# Tuning an antibody Fv against a STAS/SEC14 domain protein

The starting design is an antibody Fv, a paired heavy and light variable domain, directed at a STAS/SEC14 domain-containing protein from Roseimicrobium. Every complex described here is a model, and every binding outcome is computed from such models rather than measured.

Starting design: VH: EVKLEESGGGLVQPGGSMKLSCAASGFNINDYAMNWVRQSPEKGLEWVAEISKRPFYTAIYYAESVKERFTILRDDSKSSVYLQMNSLRAEDTGIYYCSREKYGDDGFTPLGMDVWGAGTTVTVSS VL: DIQMTQSPTSLSASVGETVTITCRTSENIDNRLTWYQQKQGKSPQVLVYNADTLADGVPSRFSGSGSGTQYSLKINSLQPEDFGTYYCQHNKQLPLTFGGGTKLEIK

Target: MQCPALEHGELAFNATRAFYRPRGIISPCLLVDLLCYVLQDVRARGRKEVLLNLTGISGFDSPDAEFRRWAVKRWARAANGEMRVALVLNPEYICPERSGMVTAAQEGLHAHVTSDEHEALEWLDVWRSML

This is the structural model for those sequences.
């Protein structure tokens, strides 16, 4: 039995932020764990901003609100209140109720969800200008 | 039972190359971040490079002083980590240690290096 | 890079004395500090994680403390096996950096 291979996007850095744009098929639980590692690695490199573009990821239906809350709590712990996380998703994965964003606020995770990478980058730029 | 053993050090001229090896026993190196740290009388302890296996990528980091000259590698089938050193300079002289990073209860927050090898000496001299 | 400044650079003390070694950091490291002991001719061995948590097997005469940018390692009632060099290291971010070391010698 051969597991589907996730095509690796490299974790890339410029002077101020990190970028991760993976492609492939992944289970939702494994994706949550993967992003915890990404956040840890970004923090280890001294970056406070990360763009996570998951528009190339597939293999599961849009998660329910309970799963989204669980995932956000995990990511909030990994980010440790030190990061701004811009998340780019295909529109079908963006919860109309924005339950993940409510949980992020409650857990101290500074995050933004959008379907447009340009908008995500602009959100990170605004945050940095407030330093 | 948990052990790291470095090898491959020696004398090399400036501009030369050398490959260090670190053999691990008693644990699975895929579960840990592995580091190279060097020591000299002039600079003391200096972190050099780190390699960690992630589910879908390998995290690799270098100190700025060695970036683009050194390459850290792993071979899981041999339970080994390597350091390929090119364009060596006098300031690269020192004892090179391989070490294992300990994680906290969350499984991903590093705490410090809990296992060290005995070191292998690299001397860059004309 | 986070600068780690240890003091004193060297220290002479007698068996039975109590000594304190300090480590100052150029920025807040949120207690992400590790202490190592290195005996002559040996590799470093971890003593303390997270500023104040003793590693397994480390005698209780060692204790770590501090927060923010100031940290200390205290050794109560020195024993002959405690002489050597002590290093601090931060785990806040890469690059990992070490203090310059404190050599503890018998008086």

Binder residues carry H: or L: for the heavy or light chain, numbered sequentially along each. Target residues have no prefix.

At the start, CDR-H2 lays H:P55, H:F56 and H:Y57 across a largely hydrophobic patch that includes L11, Y20, L30, L34, Y37 and V38. The helical residue D41 forms a salt bridge with H:R54 and hydrogen bonds with H:Y57 and H:Y61. From CDR-H3, H:F108 rests against Y37, Q40 and A78, while L:L94 touches A44. Each mutant is built on, and compared with, the working design, meaning the best one so far.

## 1. H:D105→E + L:Q93→K

What follows from lengthening an acid in CDR-H3 and adding a positive charge to CDR-L3?

Result: The pair is predicted to boost binding greatly, and the mutant becomes the working design. L:K93 meets the loop residue G46, whereas the glutamine had no lasting contact. H:105 has none before or after.

The pose also shifts. H:E50 gains a salt bridge with R45, and H:Y57 settles against Y37 and hydrogen bonds to its backbone. H:R54 leaves Y37, and H:F56 leaves H8 and I26. The new seating may explain the gain, but neither mutation can be credited alone.

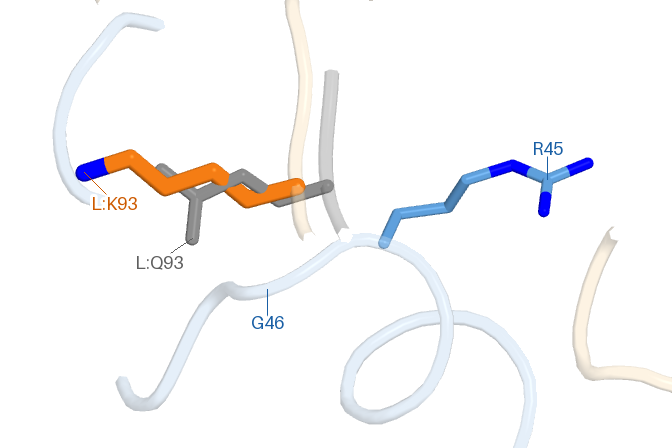
L:Q93→K near R45 and G46, with the old binder laid onto the new pose; the old side chain is gray, the new one orange and target residues blue. Only one of the repeated predictions is pictured each time, with dashes for its possible hydrogen bonds; the text counts only contacts that most of the models share.

## 2. H:Y32→H + H:P55→I

How does a histidine in CDR-H1 combine with replacing the CDR-H2 proline?

Result: The combination is expected to hurt binding. H:32 makes no consistent contact either way, and H:I55 lies against Y37 as the proline did. H:F56 gains contact with Y37, but the H:R54–D41 salt bridge disappears, as do the hydrogen bonds from H:Y57 to the Y37 backbone and from H:T58 to G9. Proline may help hold the loop's shape, though its role is not isolated.

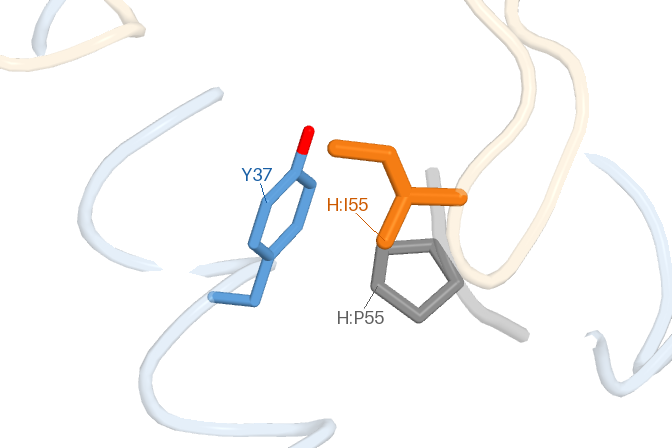
H:P55→I beside Y37.

## 3. H:Y57→L

Can leucine stand in for the CDR-H2 tyrosine?

Result: Leucine is predicted to weaken binding sharply, and the complex cannot be modelled reliably. The tyrosine nestles among L11, Y20, L34, Y37 and V38 while hydrogen bonding to D41 and the Y37 backbone. Leucine is hydrophobic but shorter and has no hydroxyl, so it probably cannot do both jobs.

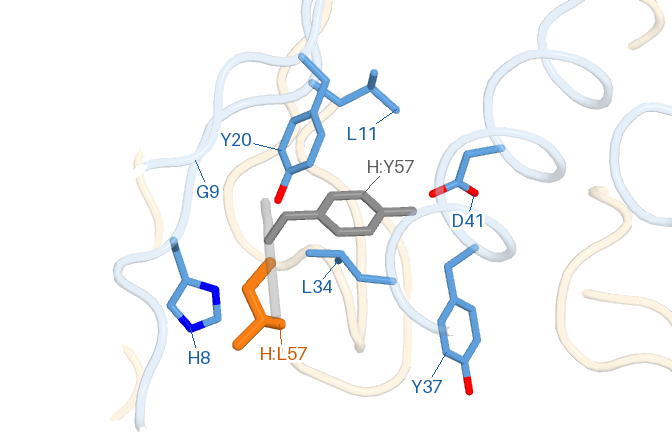
H:Y57→L laid onto the earlier pose, with L11, Y20, L34, Y37 and D41.

## 4. H:E101→R + H:F108→Y

What do a charge reversal and an added hydroxyl do in CDR-H3?

Result: Together they are computed to be highly unfavorable, leaving no dependable placement. H:E101 has no regular target contact, while H:F108 lies against Y37, Q40 and D41 and hydrogen bonds to R45 through its backbone. The hydroxyl might crowd that site, or the arginine might disturb the loop. This mutant cannot separate the two.

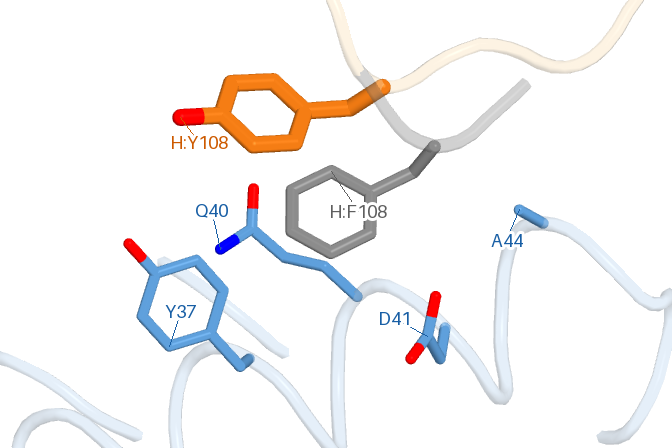
H:F108→Y laid onto the earlier pose, with Y37, Q40, D41 and A44.

## 5. H:T58→E

How does glutamate fare in place of this CDR-H2 threonine?

Result: The change is predicted to diminish binding. H:T58 pairs backbone to backbone with G9 and L11 of a target strand. Glutamate keeps the L11 bond but loses the one to G9, and H:F56 comes away from L30. A side chain can evidently influence bonds made by the main chain, perhaps here because threonine favors an extended conformation.

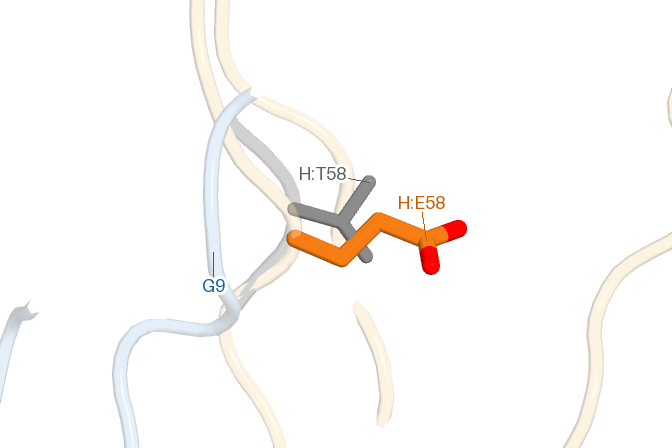
H:T58→E beside G9.

## 6. H:Y57→W

Does a larger aromatic ring suit the tyrosine's site?

Result: Tryptophan is predicted to be strongly deleterious, and the binder's position becomes uncertain. Its indole is bulkier and places its hydrogen bond donor differently, so it may be unable to fit between L11, Y20 and V38 while also reaching D41.

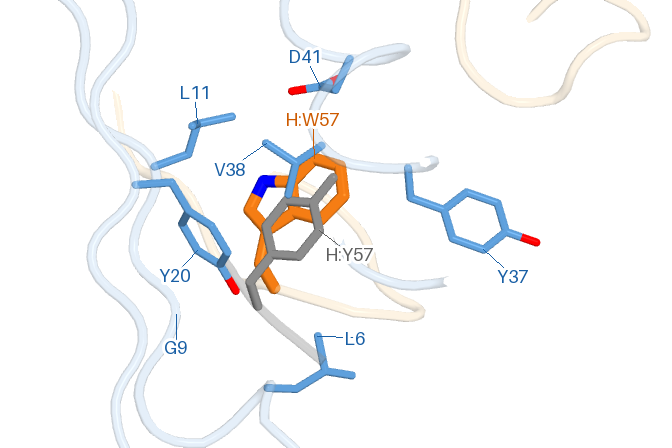
H:Y57→W among L11, Y20, Y37, V38 and D41.

## 7. L:R32→L + L:K92→L

What happens when positive residues in CDR-L1 and CDR-L3 both become leucine?

Result: A large drop in binding is predicted, with no trustworthy model of the complex. In the working design, L:R32 hydrogen bonds to the A44 backbone and L:K92 grazes A44 and G46. Leucine's side chain cannot donate that bond, and this helix end may prefer polar neighbors. Either mutation could be responsible.

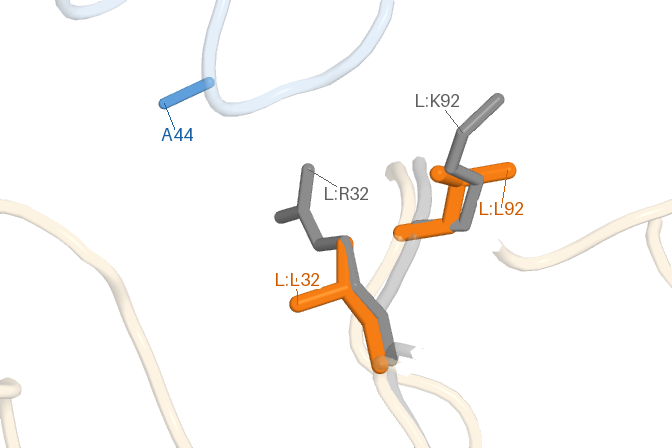
L:R32→L + L:K92→L laid onto the earlier pose, near A44.

## 8. H:Y57→M

Can flexible methionine adapt to the tyrosine's site?

Result: Methionine is expected to hurt binding badly, and no clear binding mode emerges. It could in principle mold itself to L11 and L34, but it offers neither a flat ring nor a donor for D41. Together with leucine and tryptophan, it suggests that hydrophobicity alone is not enough here.

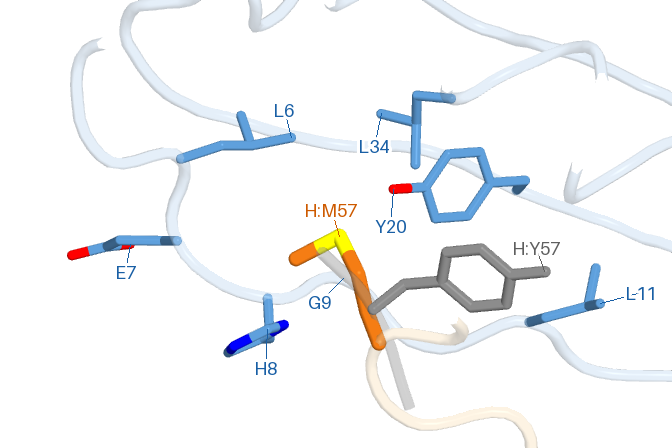
H:Y57→M laid onto the earlier pose, near L11, Y20 and L34.

## 9. H:P110→E

What does an acid do in place of this CDR-H3 proline?

Result: The mutation is computed to be very unfavorable. The proline rests against R45, and glutamate replaces that contact with a salt bridge, while H:A59 loses touch with L11. The contacts do not readily explain so large a loss. Since R45 already pairs with H:E50, another charge may cost more to shield from water than it returns.

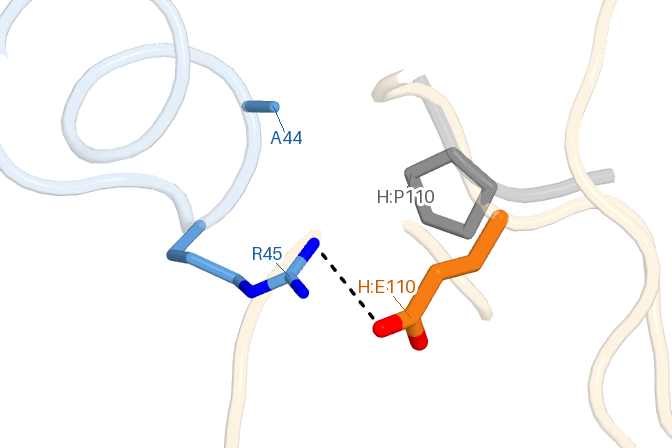
H:P110→E beside A44 and R45.

## 10. H:T58→L + H:F108→L

How does leucine serve in both CDR-H2 and CDR-H3?

Result: The pair is predicted to weaken binding severely, and the model finds no convincing arrangement. The mutations affect both the strand pairing with G9 and L11 and the ring lying on Y37, Q40 and D41. Leucine lacks threonine's β-branching and phenylalanine's flat face, and either loss could matter.

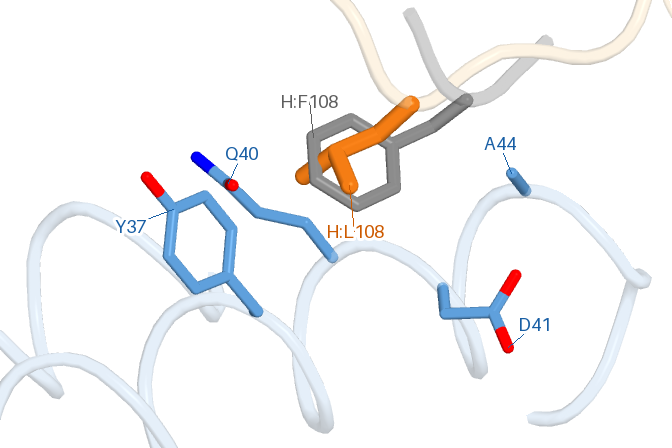
H:F108→L with Y37, Q40, D41 and A44.

## 11. H:F56→P + H:T58→I

What comes of flanking H:Y57 with proline and isoleucine?

Result: This mutant is predicted to diminish binding. H:P56 touches C3 and L34, whereas the phenylalanine touched L30. H:I58, β-branched like threonine, keeps the backbone bonds to G9 and L11. However, H:P55 loses Y37, and H:Y57 loses its bond to the Y37 backbone. A looser hold on the helix is a plausible cause, though it cannot be assigned to one mutation.

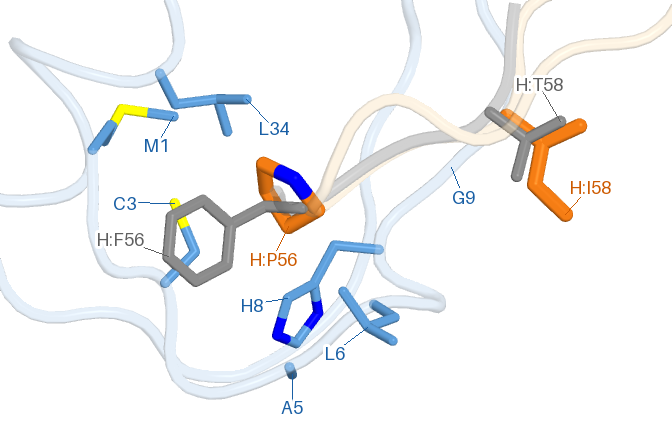
H:F56→P + H:T58→I near C3, H8, G9 and L34.

## 12. H:Y57→N + H:Y103→I

Can asparagine in CDR-H2 and isoleucine in CDR-H3 replace tyrosines?

Result: The exchange is predicted to be highly deleterious, and the docking becomes unreliable. Asparagine can hydrogen bond but is probably too short and polar to fill the H:Y57 site. H:Y103 only brushes R45. The other H:57 mutants make asparagine the likelier cause, without clearing isoleucine.

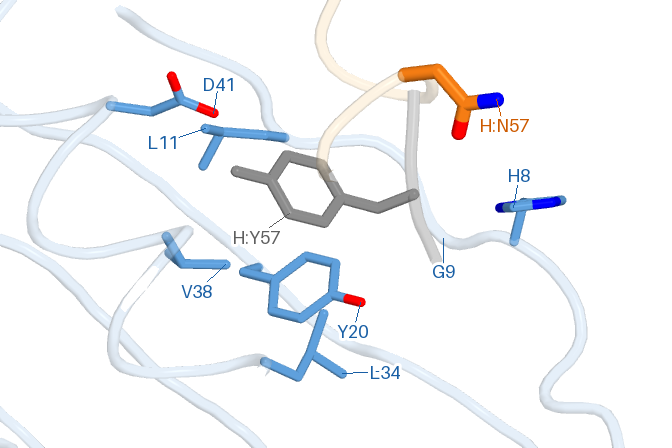
H:Y57→N laid onto the earlier pose, with L11, Y20, L34, V38 and D41.

## 13. H:P110→R + L:K92→Y

What is the effect of arginine in CDR-H3 alongside tyrosine in CDR-L3?

Result: Binding is predicted to diminish steeply, with no well-defined complex. Arginine puts a long, positive side chain where proline met R45, inviting repulsion and crowding. Tyrosine adds a ring where L:K92 skimmed A44 and G46. Their separate contributions are unknown.

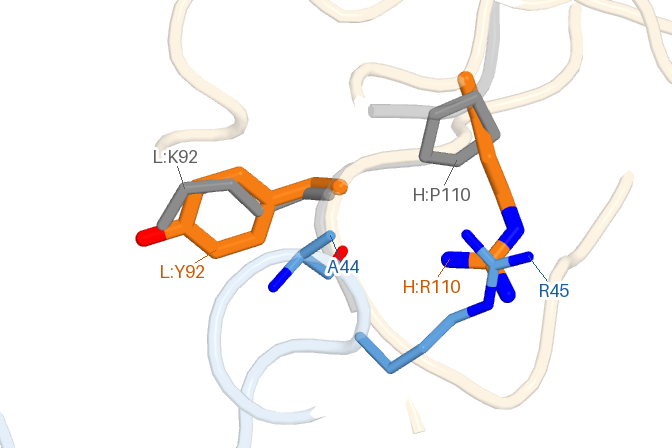
H:P110→R + L:K92→Y laid onto the earlier pose, near A44 and R45.

## 14. L:L94→E

How does an acid compare with this CDR-L3 leucine?

Result: Glutamate is expected to hurt binding. Leucine lies along R45, and its backbone hydrogen bonds to both the R45 backbone and R47. Glutamate keeps the R47 bond and forms salt bridges with both arginines, while CDR-H2 gains bonds to E7 and H8. Yet the nonpolar contact with R45 goes, as do the backbone bonds to it from L:94 and H:F108. That close fit appears to be worth more than the added charge pairs.

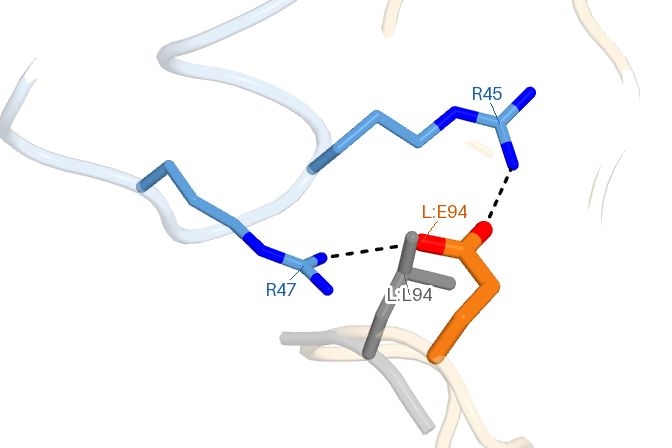
L:L94→E beside R45 and R47.

## 15. H:F56→L + L:Q93→K position revisited as L:K93→Y

What happens with leucine in CDR-H2 and tyrosine in CDR-L3?

Result: H:F56→L + L:K93→Y is computed to be strongly unfavorable, and the binder has no settled position. Leucine may cover L30 less well than phenylalanine, and tyrosine may fit poorly where lysine met G46. Neither explanation is tested separately.

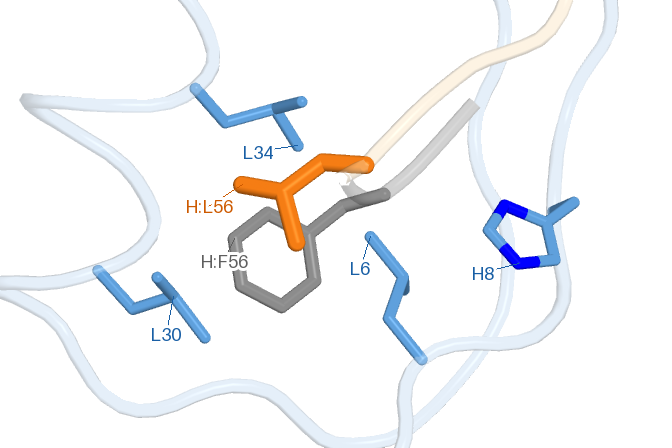
H:F56→L laid onto the earlier pose, with L6, H8, L30 and L34.

## 16. H:F108→R

Can arginine take over from the CDR-H3 phenylalanine?

Result: Arginine is predicted to weaken binding. It hydrogen bonds to Q40 and lies against Q40 and A44, but gives up the contacts with Y37 and D41 and the backbone bond to R45. New bonds from H:F56 to H8 and H:T58 to E7 apparently do not compensate. This single mutation suggests that the phenyl ring suits the helix face better.

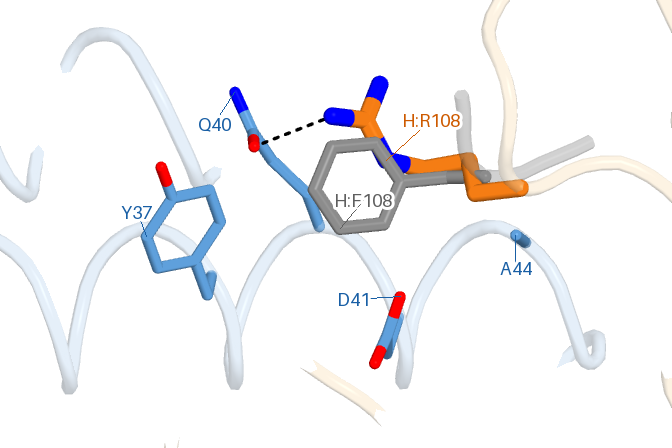
H:F108→R with Y37, Q40, D41 and A44.

## 17. H:P110→S

How does serine fare in place of the CDR-H3 proline?

Result: Serine is predicted to strengthen binding, and this mutant becomes the working design. Unlike proline, which touched R45, it has no persistent target contact. The gains appear in CDR-H2: H:F56 forms a backbone bond with G9, H:Y57 meets G9, and H:T58 hydrogen bonds to H8. The bonds from H:Y57 to the Y37 backbone and from H:I60 to L11 are lost. The effect seems indirect. A small, uncharged residue may let the binder reseat in a way that proline, glutamate and arginine do not.

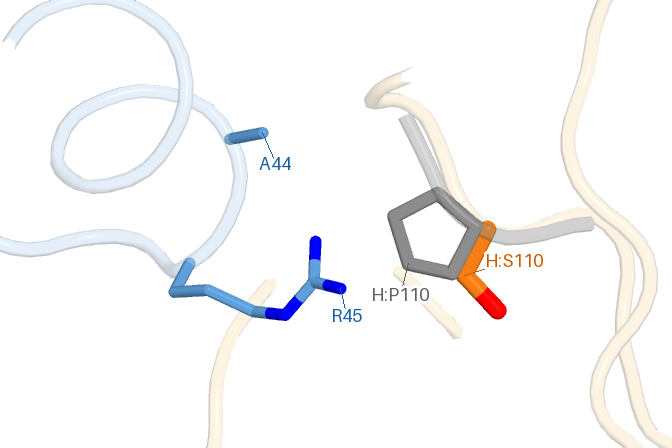
H:P110→S near A44 and R45.

## The final design

The best design overall carries H:D105→E + L:Q93→K + H:P110→S. Its interface is modelled with confidence, and it is predicted to bind far more strongly than the start.

Final sequence: VH: EVKLEESGGGLVQPGGSMKLSCAASGFNINDYAMNWVRQSPEKGLEWVAEISKRPFYTAIYYAESVKERFTILRDDSKSSVYLQMNSLRAEDTGIYYCSREKYGEDGFTSLGMDVWGAGTTVTVSS VL: DIQMTQSPTSLSASVGETVTITCRTSENIDNRLTWYQQKQGKSPQVLVYNADTLADGVPSRFSGSGSGTQYSLKINSLQPEDFGTYYCQHNKKLPLTFGGGTKLEIK

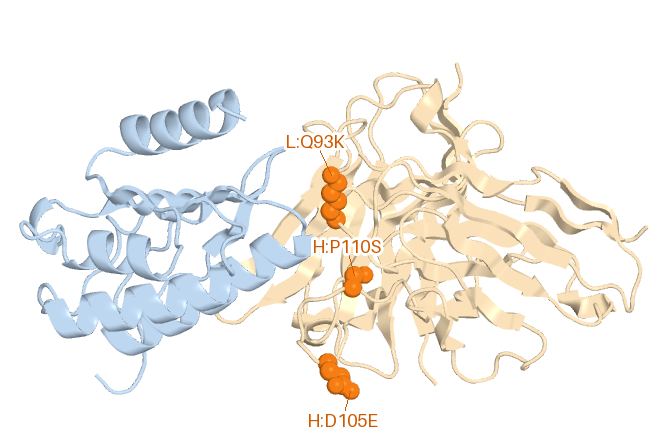
The whole final complex, with the target pale blue, the binder pale orange and side chains that differ from the start as orange spheres.

## What this target wants

The predictions most clearly favor tyrosine at H:57, with its ring among L11, Y20, L34 and V38 and a hydrogen bond to D41. Every replacement tried is predicted to be far weaker. Around it, they favor keeping H:P55 against Y37 and H:F56 against P4, L6, L30 and L34, though these were changed only alongside other mutations. Compact, β-branched H:T58 suits the backbone pairing with G9 and L11.

Along the helix, the models favor phenylalanine at H:108, salt bridges from H:R54 to D41 and H:E50 to R45, and nonpolar L:L94 against R45. They prefer small, neutral serine at H:110. The basic residues L:R32, L:K92 and L:K93 are worth retaining, on evidence from paired mutations only.

The predictions argue against placing extra charges at H:110 or L:94 to match the target's arginines, and against trading ring contacts or backbone hydrogen bonds for new polar side-chain contacts.